The target is a DUF934 domain-containing protein from a Rhodospirillales bacterium: MPLLRNGHIALDQWVAVGDDEALPEDAPIIVSLARWQTERGKLVDEYRQIGIRLKGGDQASDIANDLPYFDLIAIEFASVADGRGYSTARLLRGRHDFTGELRAVGHIIRDVFPFLHRCGFDAVETRNERDAKAWRESVGAIKITYQPATDKRLPTTVLRHLSNAVAAE

The starting design was an 83-residue minibinder: NAIEKLEELFEEFEEQLEESMEEFLKNQERLLKKLRKKIASGDSGAVSTLETMLRLIRRFRQYLVYFLDYFVDEVEEILEEAQ

Here is the predicted structure of the unmutated complex.
């Protein structure tokens, strides 16, 4: 599945590990909340980059004390109609000041991309690379606004319009 | 005009691809360093590190496919607008 991050198709070097799957050595890994809770000590000791996957029933409060350990949070949408992930994302970005990658996965359609971005998602797993244009347009509101409050995690390529001095060399 | 749009698209394509290639190669160099240490010490985890390197090479290949398909779609769109 293509990864959309920061307005474009992105290389994904994170390894999502199933609950029964052996942990790959030396990879940045994404594990479930349940696996994190049972293996936290080992994961912290052995891995440089740790991500966590949240399901619809998982809440931001369930991981609030552990946020410094995570470089990535993936929020799984169980269906297109499931709105719980949006609230979780807003709490993580606002109340808990999470600054890592916030990734939407699961049942996602391009129609919700603007709302995902506004909730603080900077990455989306999509079914089709053609969705990249819709995501870029949602992130592209950043190029139009020059308003610091719209997205505090802007990549260099998205900021090119804001900083013309970076473009020419 | 269409030529200016293509030039801008190629610049964006080149920049994005260069960033992705740099990220990929940096991570492969890190993994290779880890692999050398494990082989030198006889660590059985060397096989798993090599498997990680291979998995990420396959992901970079898949990324290139998605990226190129997106690039083709963008060029096609510019062509349609020029009609």
């Amino acid at each position: 599945m293509p990864l959309l991050r920061n307005g474009h198709i992105a290389l994904d070097q994170w390894v999502a590990v199933g609950d029964d799957e052996a942990l790959p050595e030396d990879a940045p890994i994404i594990v479930s909340l349940a696996r994190w809770q049972t293996e936290r000590g080992k994961l912290v000791d052995e891995y440089r980059q740790i991500g966590i996957r949240l399901k619809g029933g998982d809440q931001a409060s369930d991981i609030a004390n552990d946020l410094p350990y995570f470089d990535l949070i993936a929020i799984e949408f169980a269906s297109v109609a499931d709105g719980r992930g949006y609230s979780t994302a807003r709490l993580l970005r606002g109340r808990h000041d999470f600054t890592g990658e916030l990734r939407a996965v699961g049942h996602i359609i391009r129609d919700v991309f603007p709302f995902l971005h506004r909730c603080g998602f900077d990455a989306v797993e999509t079914r089709n690379e053609r969705d990249a244009k819709a995501w870029r347009e949602s992130v592209g509101a950043i190029k139009i606004t020059y308003q610091p409050a719209t997205d505090k995690r802007l990549p260099t390529t998205v900021l090119r319009h804001l900083s013309n001095a970076v473009a020419a060399e | 005009n269409a030529i200016e749009k293509l030039e801008e698209l190629f610049e964006e394509f080149e920049e994005q691809l260069e960033e992705s290639m740099e990220e990929f190669l940096k991570n492969q160099e890190r993994l290779l360093k880890k692999l050398r240490k494990k082989i030198a010490s006889g660590d059985s985890g060397a096989v798993s590190t090599l498997e990680t390197m291979l998995r990420l090479i396959r992901r970079f290949r898949q990324y290139l496919v998605y990226f190129l398909d997106y690039f083709v779609d963008e060029v096609e769109e510019i062509l349609e607008e020029a009609q």

The site consisted mostly of target loops, covering M1, P2, H8 to V15 and the acidic stretch around E25 and D26. At its edge lay a target helix bearing E129, R130, K133 and R136. The binder met it with two helices. All structures and binding effects here were computed, not measured. Each design was made from the running best and compared with it.

The first design combined E23R, K34H and Y66Q, and was predicted to be strongly affinity-reducing. On helix 1, R23 gave up a hydrogen bond to target Q13 and sat near the like-charged target R5, while H34 gained a hydrogen bond to target D26. On helix 2, Y66 had rested against target M1 and P2 and hydrogen-bonded to the M1 backbone, but Q66 only grazed the surface. Losing that ring may have mattered.

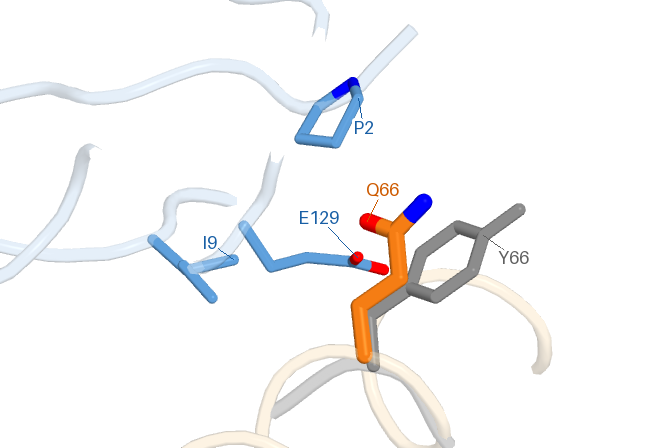
Y66Q near target P2, I9 and E129, with the old side chain gray, the new one orange and target residues blue. Here and below, any dashes link polar atoms that lie close in one sampled model; the discussion ignores those that don't recur across predictions.

Introducing N27Q, R59A and Y63F gave a large predicted decline in binding. Originally, N27 hydrogen-bonded to target Q13, R59 held the backbone of target D12 and W14, and Y63 covered target I9, A10 and L11. The modelled binder now moved to another patch, with F63 against target F115 and C119. That relocation made the individual replacements hard to judge.

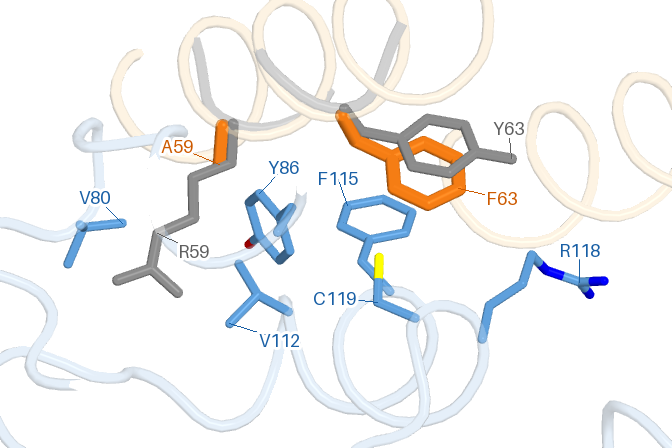
Y63F and R59A with target V80, Y86, V112, F115, R118 and C119, the old binder overlaid on the new placement.

What E19I and R59I produced was much weaker predicted binding. Binder E19 had made no stable contact, and isoleucine cannot supply the side-chain hydrogen bonds of R59. No reliable complex emerged, however, so the cause remained uncertain.

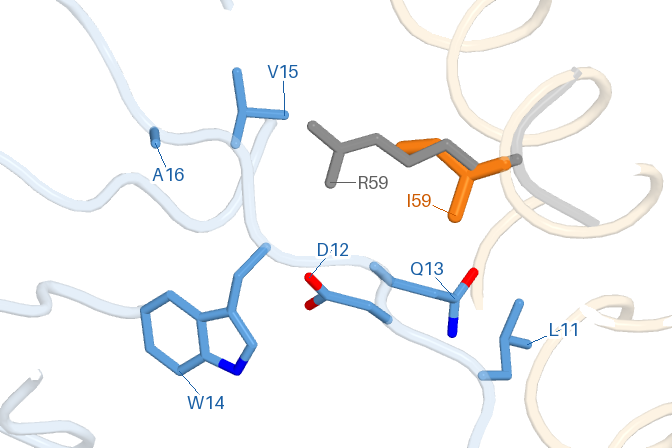
R59I beside target L11 through A16, with the variant superimposed on the earlier design's placement.

Swapped into the running best, E15L and T52W impaired predicted binding. Binder position 15 had no lasting contact either way. W52 spread over target V15, D26 and A27 but lost the threonine's hydrogen bond to the target E25 backbone, as did nearby binder S48. A bulky ring probably suited this loop less well than a small hydroxyl.

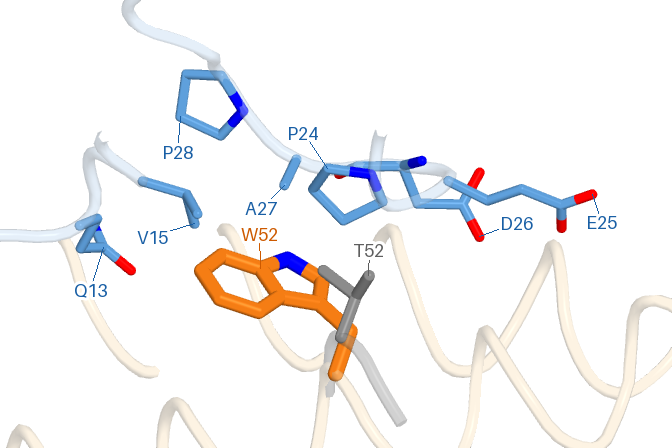
T52W among target Q13, V15 and P24 through P28.

The bottom line on E15D, L31A and S48E was poorer predicted binding. Binder position 15 again stayed clear of the target, and A31 lost the leucine's contact with target D26. E48 still touched target E25, but it lacked the serine's backbone hydrogen bond and brought negative charge to an acidic loop, a plausible mismatch.

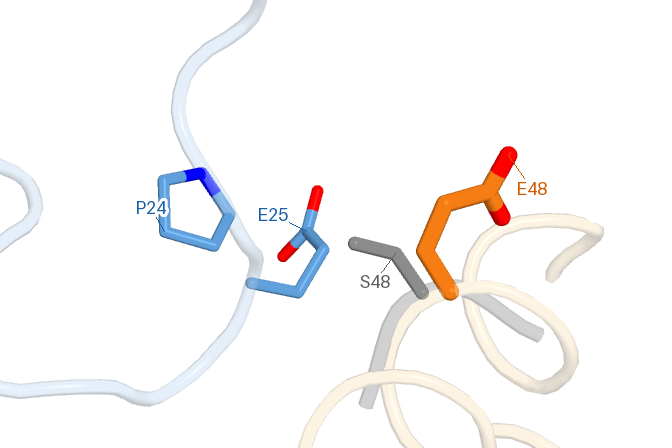
S48E next to target P24 and E25.

With E12K, R55Q and E74R, binding was expected to deteriorate. Binder E12 had formed a salt bridge with target R136, whereas K12 faced it with a like charge. Q55 kept contact with target V15 but lost the salt bridge to target E21, and R74 just brushed target R136. Broken charge pairing was a likely cause.

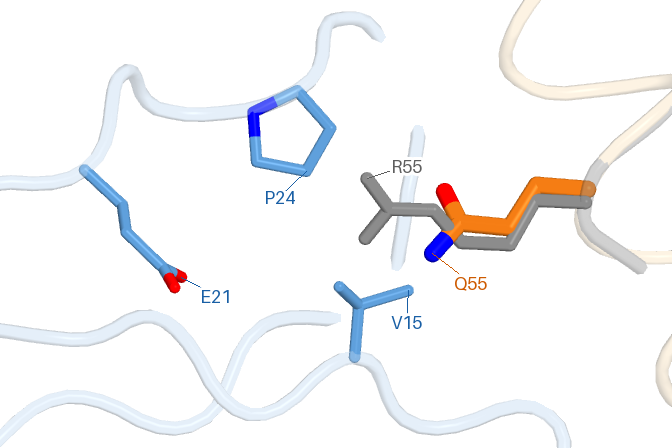
R55Q with target V15, E21 and P24.

The variant carrying E11R, E23N and F60S was strongly affinity-reducing in the prediction. Binder position 11 made no stable contact before or after, and the shorter N23 lost the hydrogen bond to target Q13. F60 had leaned on target L11, which S60 hardly reached. Uncovering that leucine probably cost hydrophobic burial.

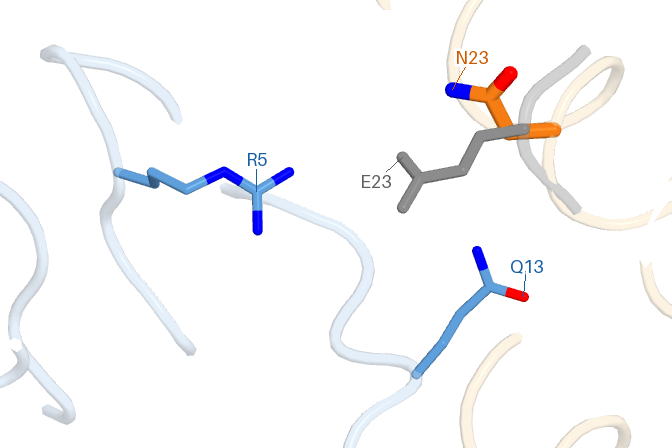
E23N near target R5 and Q13.

Introducing K38R, D73I and E74K brought a steep decline in modelled binding. R38 kept the lysine's salt bridges to target E25 and D26. I73 still touched target R130 but could not pair with its charge, and K74 lost the glutamate's faint contact with target K133. Removing two acids opposite a basic helix seemed the likeliest explanation.

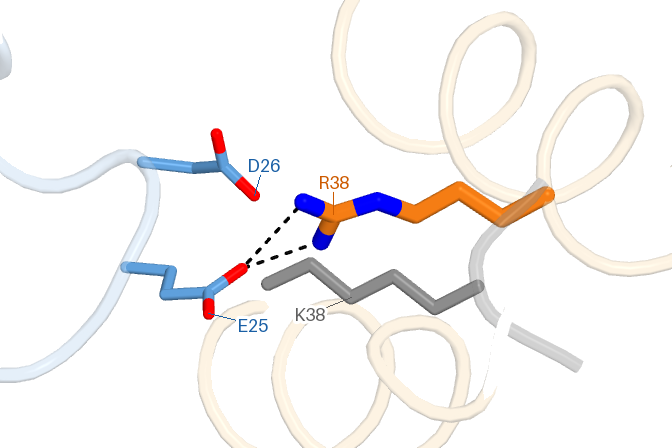
K38R facing target E25 and D26.

What S20N and N27E produced was tighter predicted binding. On helix 1, S20 had scarcely reached target L11, whereas the longer N20 lay against it and hydrogen-bonded to its backbone. E27 stayed against target Q13 without the earlier hydrogen bond. The binder also shifted, bringing its L56 onto target L11. Better enclosure of that leucine plausibly helped, though neither replacement was tried alone. Both were carried forward in the new running best.

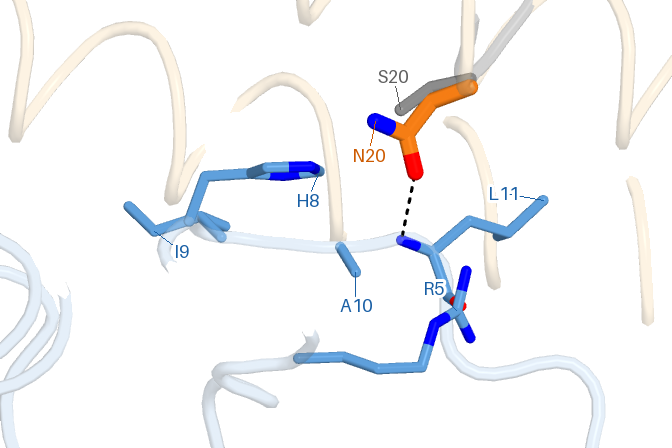
S20N with target R5 and H8 through L11, the old binder overlaid on the new placement.

Swapped into the running best, E27I, R55Y and Y70F impaired computed binding. Each kept its neighbors: I27 at target Q13, Y55 at target V15, and F70 at target I9, E129 and A132. Those contacts did not explain the loss. The binder did shift, though, and its L56 left target L11 while its R30 released the target D26 backbone.

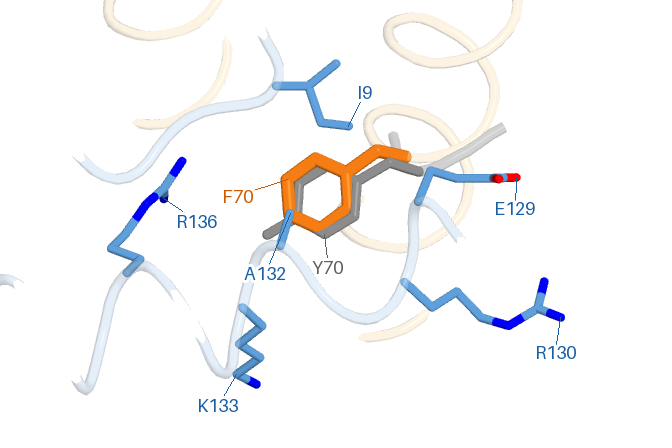
Y70F among target I9, E129, R130, A132, K133 and R136.

The bottom line on L56Q and D69S was predicted binding essentially unaffected. Q56 traded contact with target L11 for a hydrogen bond to target Q13. S69 replaced a like-charge encounter with target E129 with a hydrogen bond. Gains and losses may have cancelled, and neither replacement was kept.

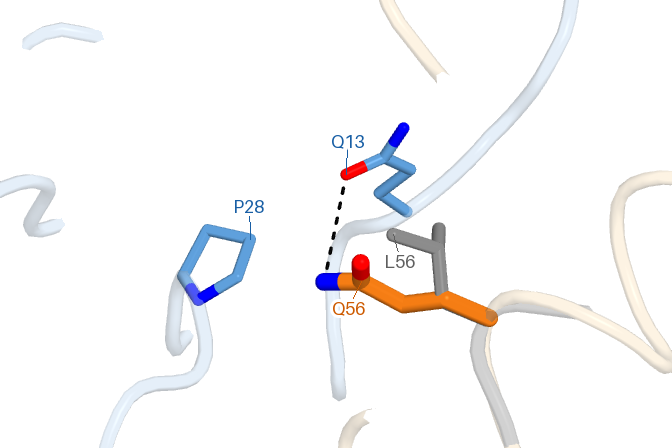
L56Q near target Q13 and P28, the old binder overlaid on the new placement.

For E27Y, L56W and Y66W, binding was expected to deteriorate sharply. Y27 and W56 both reached target P28, but W56 no longer touched target L11. W66 kept the tyrosine's neighbors without its hydrogen bond to the target M1 backbone. Binder R30 also lost its bond to the target D26 backbone. The larger rings apparently could not make up for these specific contacts.

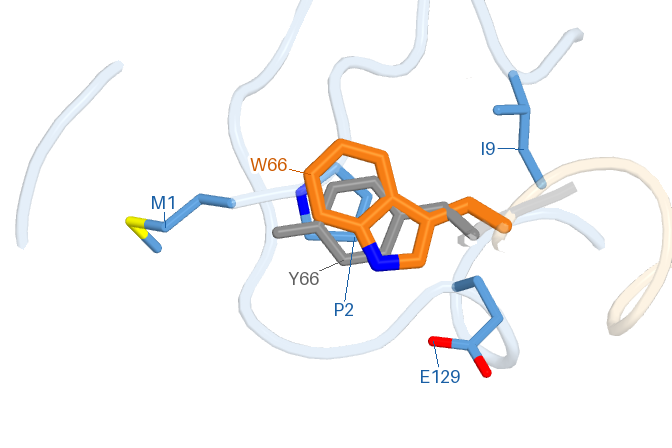
Y66W with target M1, P2, I9 and E129.

The R30F, K34R and R59A variant was predicted to be roughly affinity-neutral. F30 lost the bond to the target D26 backbone but ended a like-charge pairing with target R48. R34 preserved the lysine's salt bridge to target D26. A59 gave up the hydrogen bonds to target D12 and W14, so binder R59 was not indispensable in this setting. The running best stood.

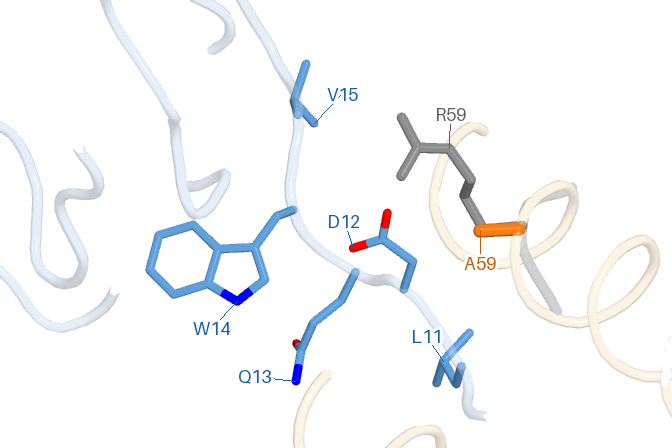
R59A beside target L11 through V15.

Introducing E23R and Q62D gave no real shift in predicted binding. R23 lost both a salt bridge to target R5 and a hydrogen bond to target Q13, while binder position 62 remained uninvolved. New salt bridges, from binder R59 to target D12 and binder E74 to target K133, may have compensated. Although not kept, this design suggested that E23R alone was unlikely to explain the first design's large drop.

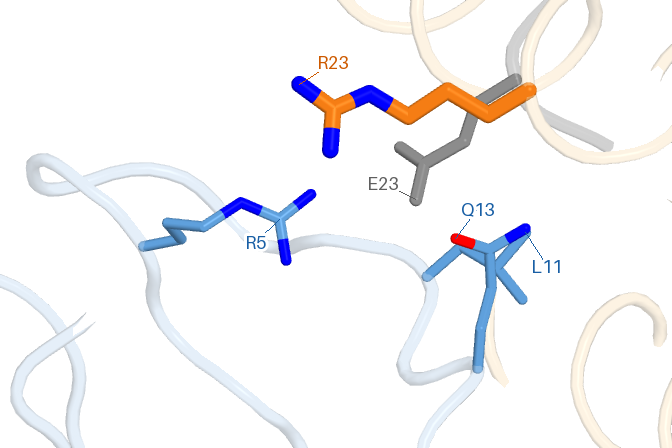
E23R with target R5, L11 and Q13.

What E23L, K34R and Y63F produced was tighter predicted binding. L23 exchanged polar contacts with target R5 and Q13 for hydrophobic contact with target L11. R34 kept the salt bridge to target D26, and F63 covered target I9, A10 and L11 just as tyrosine had. Binder R59 also gained a salt bridge to target D12. Further burial of target L11 was a plausible reason, but the credit could not be divided. All three replacements were kept.

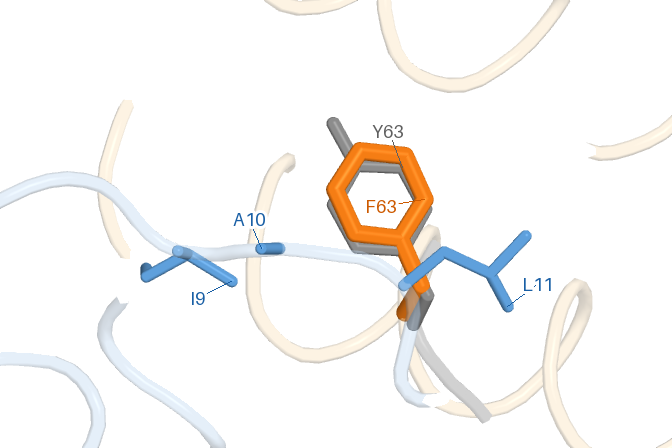
Y63F over target I9, A10 and L11.

That design was the overall best. It carried S20N, E23L, N27E, K34R and Y63F, and was predicted to bind far better than the start, with a confidently modelled interface: NAIEKLEELFEEFEEQLEENMELFLKEQERLLKRLRKKIASGDSGAVSTLETMLRLIRRFRQFLVYFLDYFVDEVEEILEEAQ

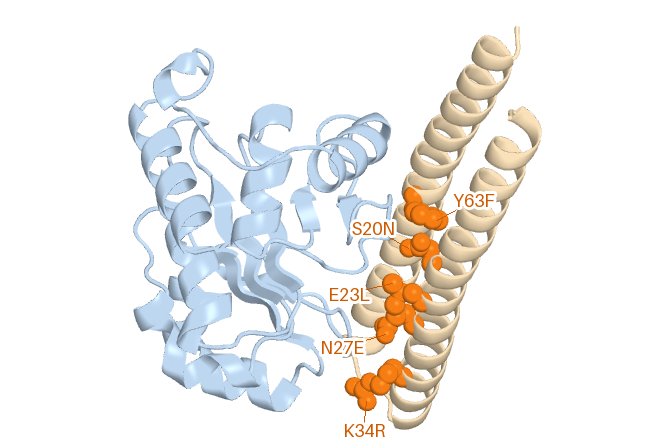
The whole final complex, target pale blue and binder pale orange, with side chains that differ from the start as orange spheres.

Mostly on evidence from grouped replacements, the predictions favor enclosing target L11 with hydrophobic side chains at binder positions 23, 56, 60 and 63, with N20 bonding to its backbone. Toward the acidic target E25 and D26, they favor small hydroxyls at binder 48, 49 and 52, leucine at 31, and positive charge at 34 and 38. Opposite target R130, K133 and R136, they favor acids at binder 12, 73, 74 and 77, while tyrosine at 66 suits the target's N-terminus. Binder positions 30, 59 and 69 looked more negotiable.

The predictions argue against stripping those acids, adding one at binder 48, shrinking binder F60, or putting tryptophan at 52, 56 or 66. Touching more of this target did little when it came at the expense of backbone hydrogen bonds or cover for its L11.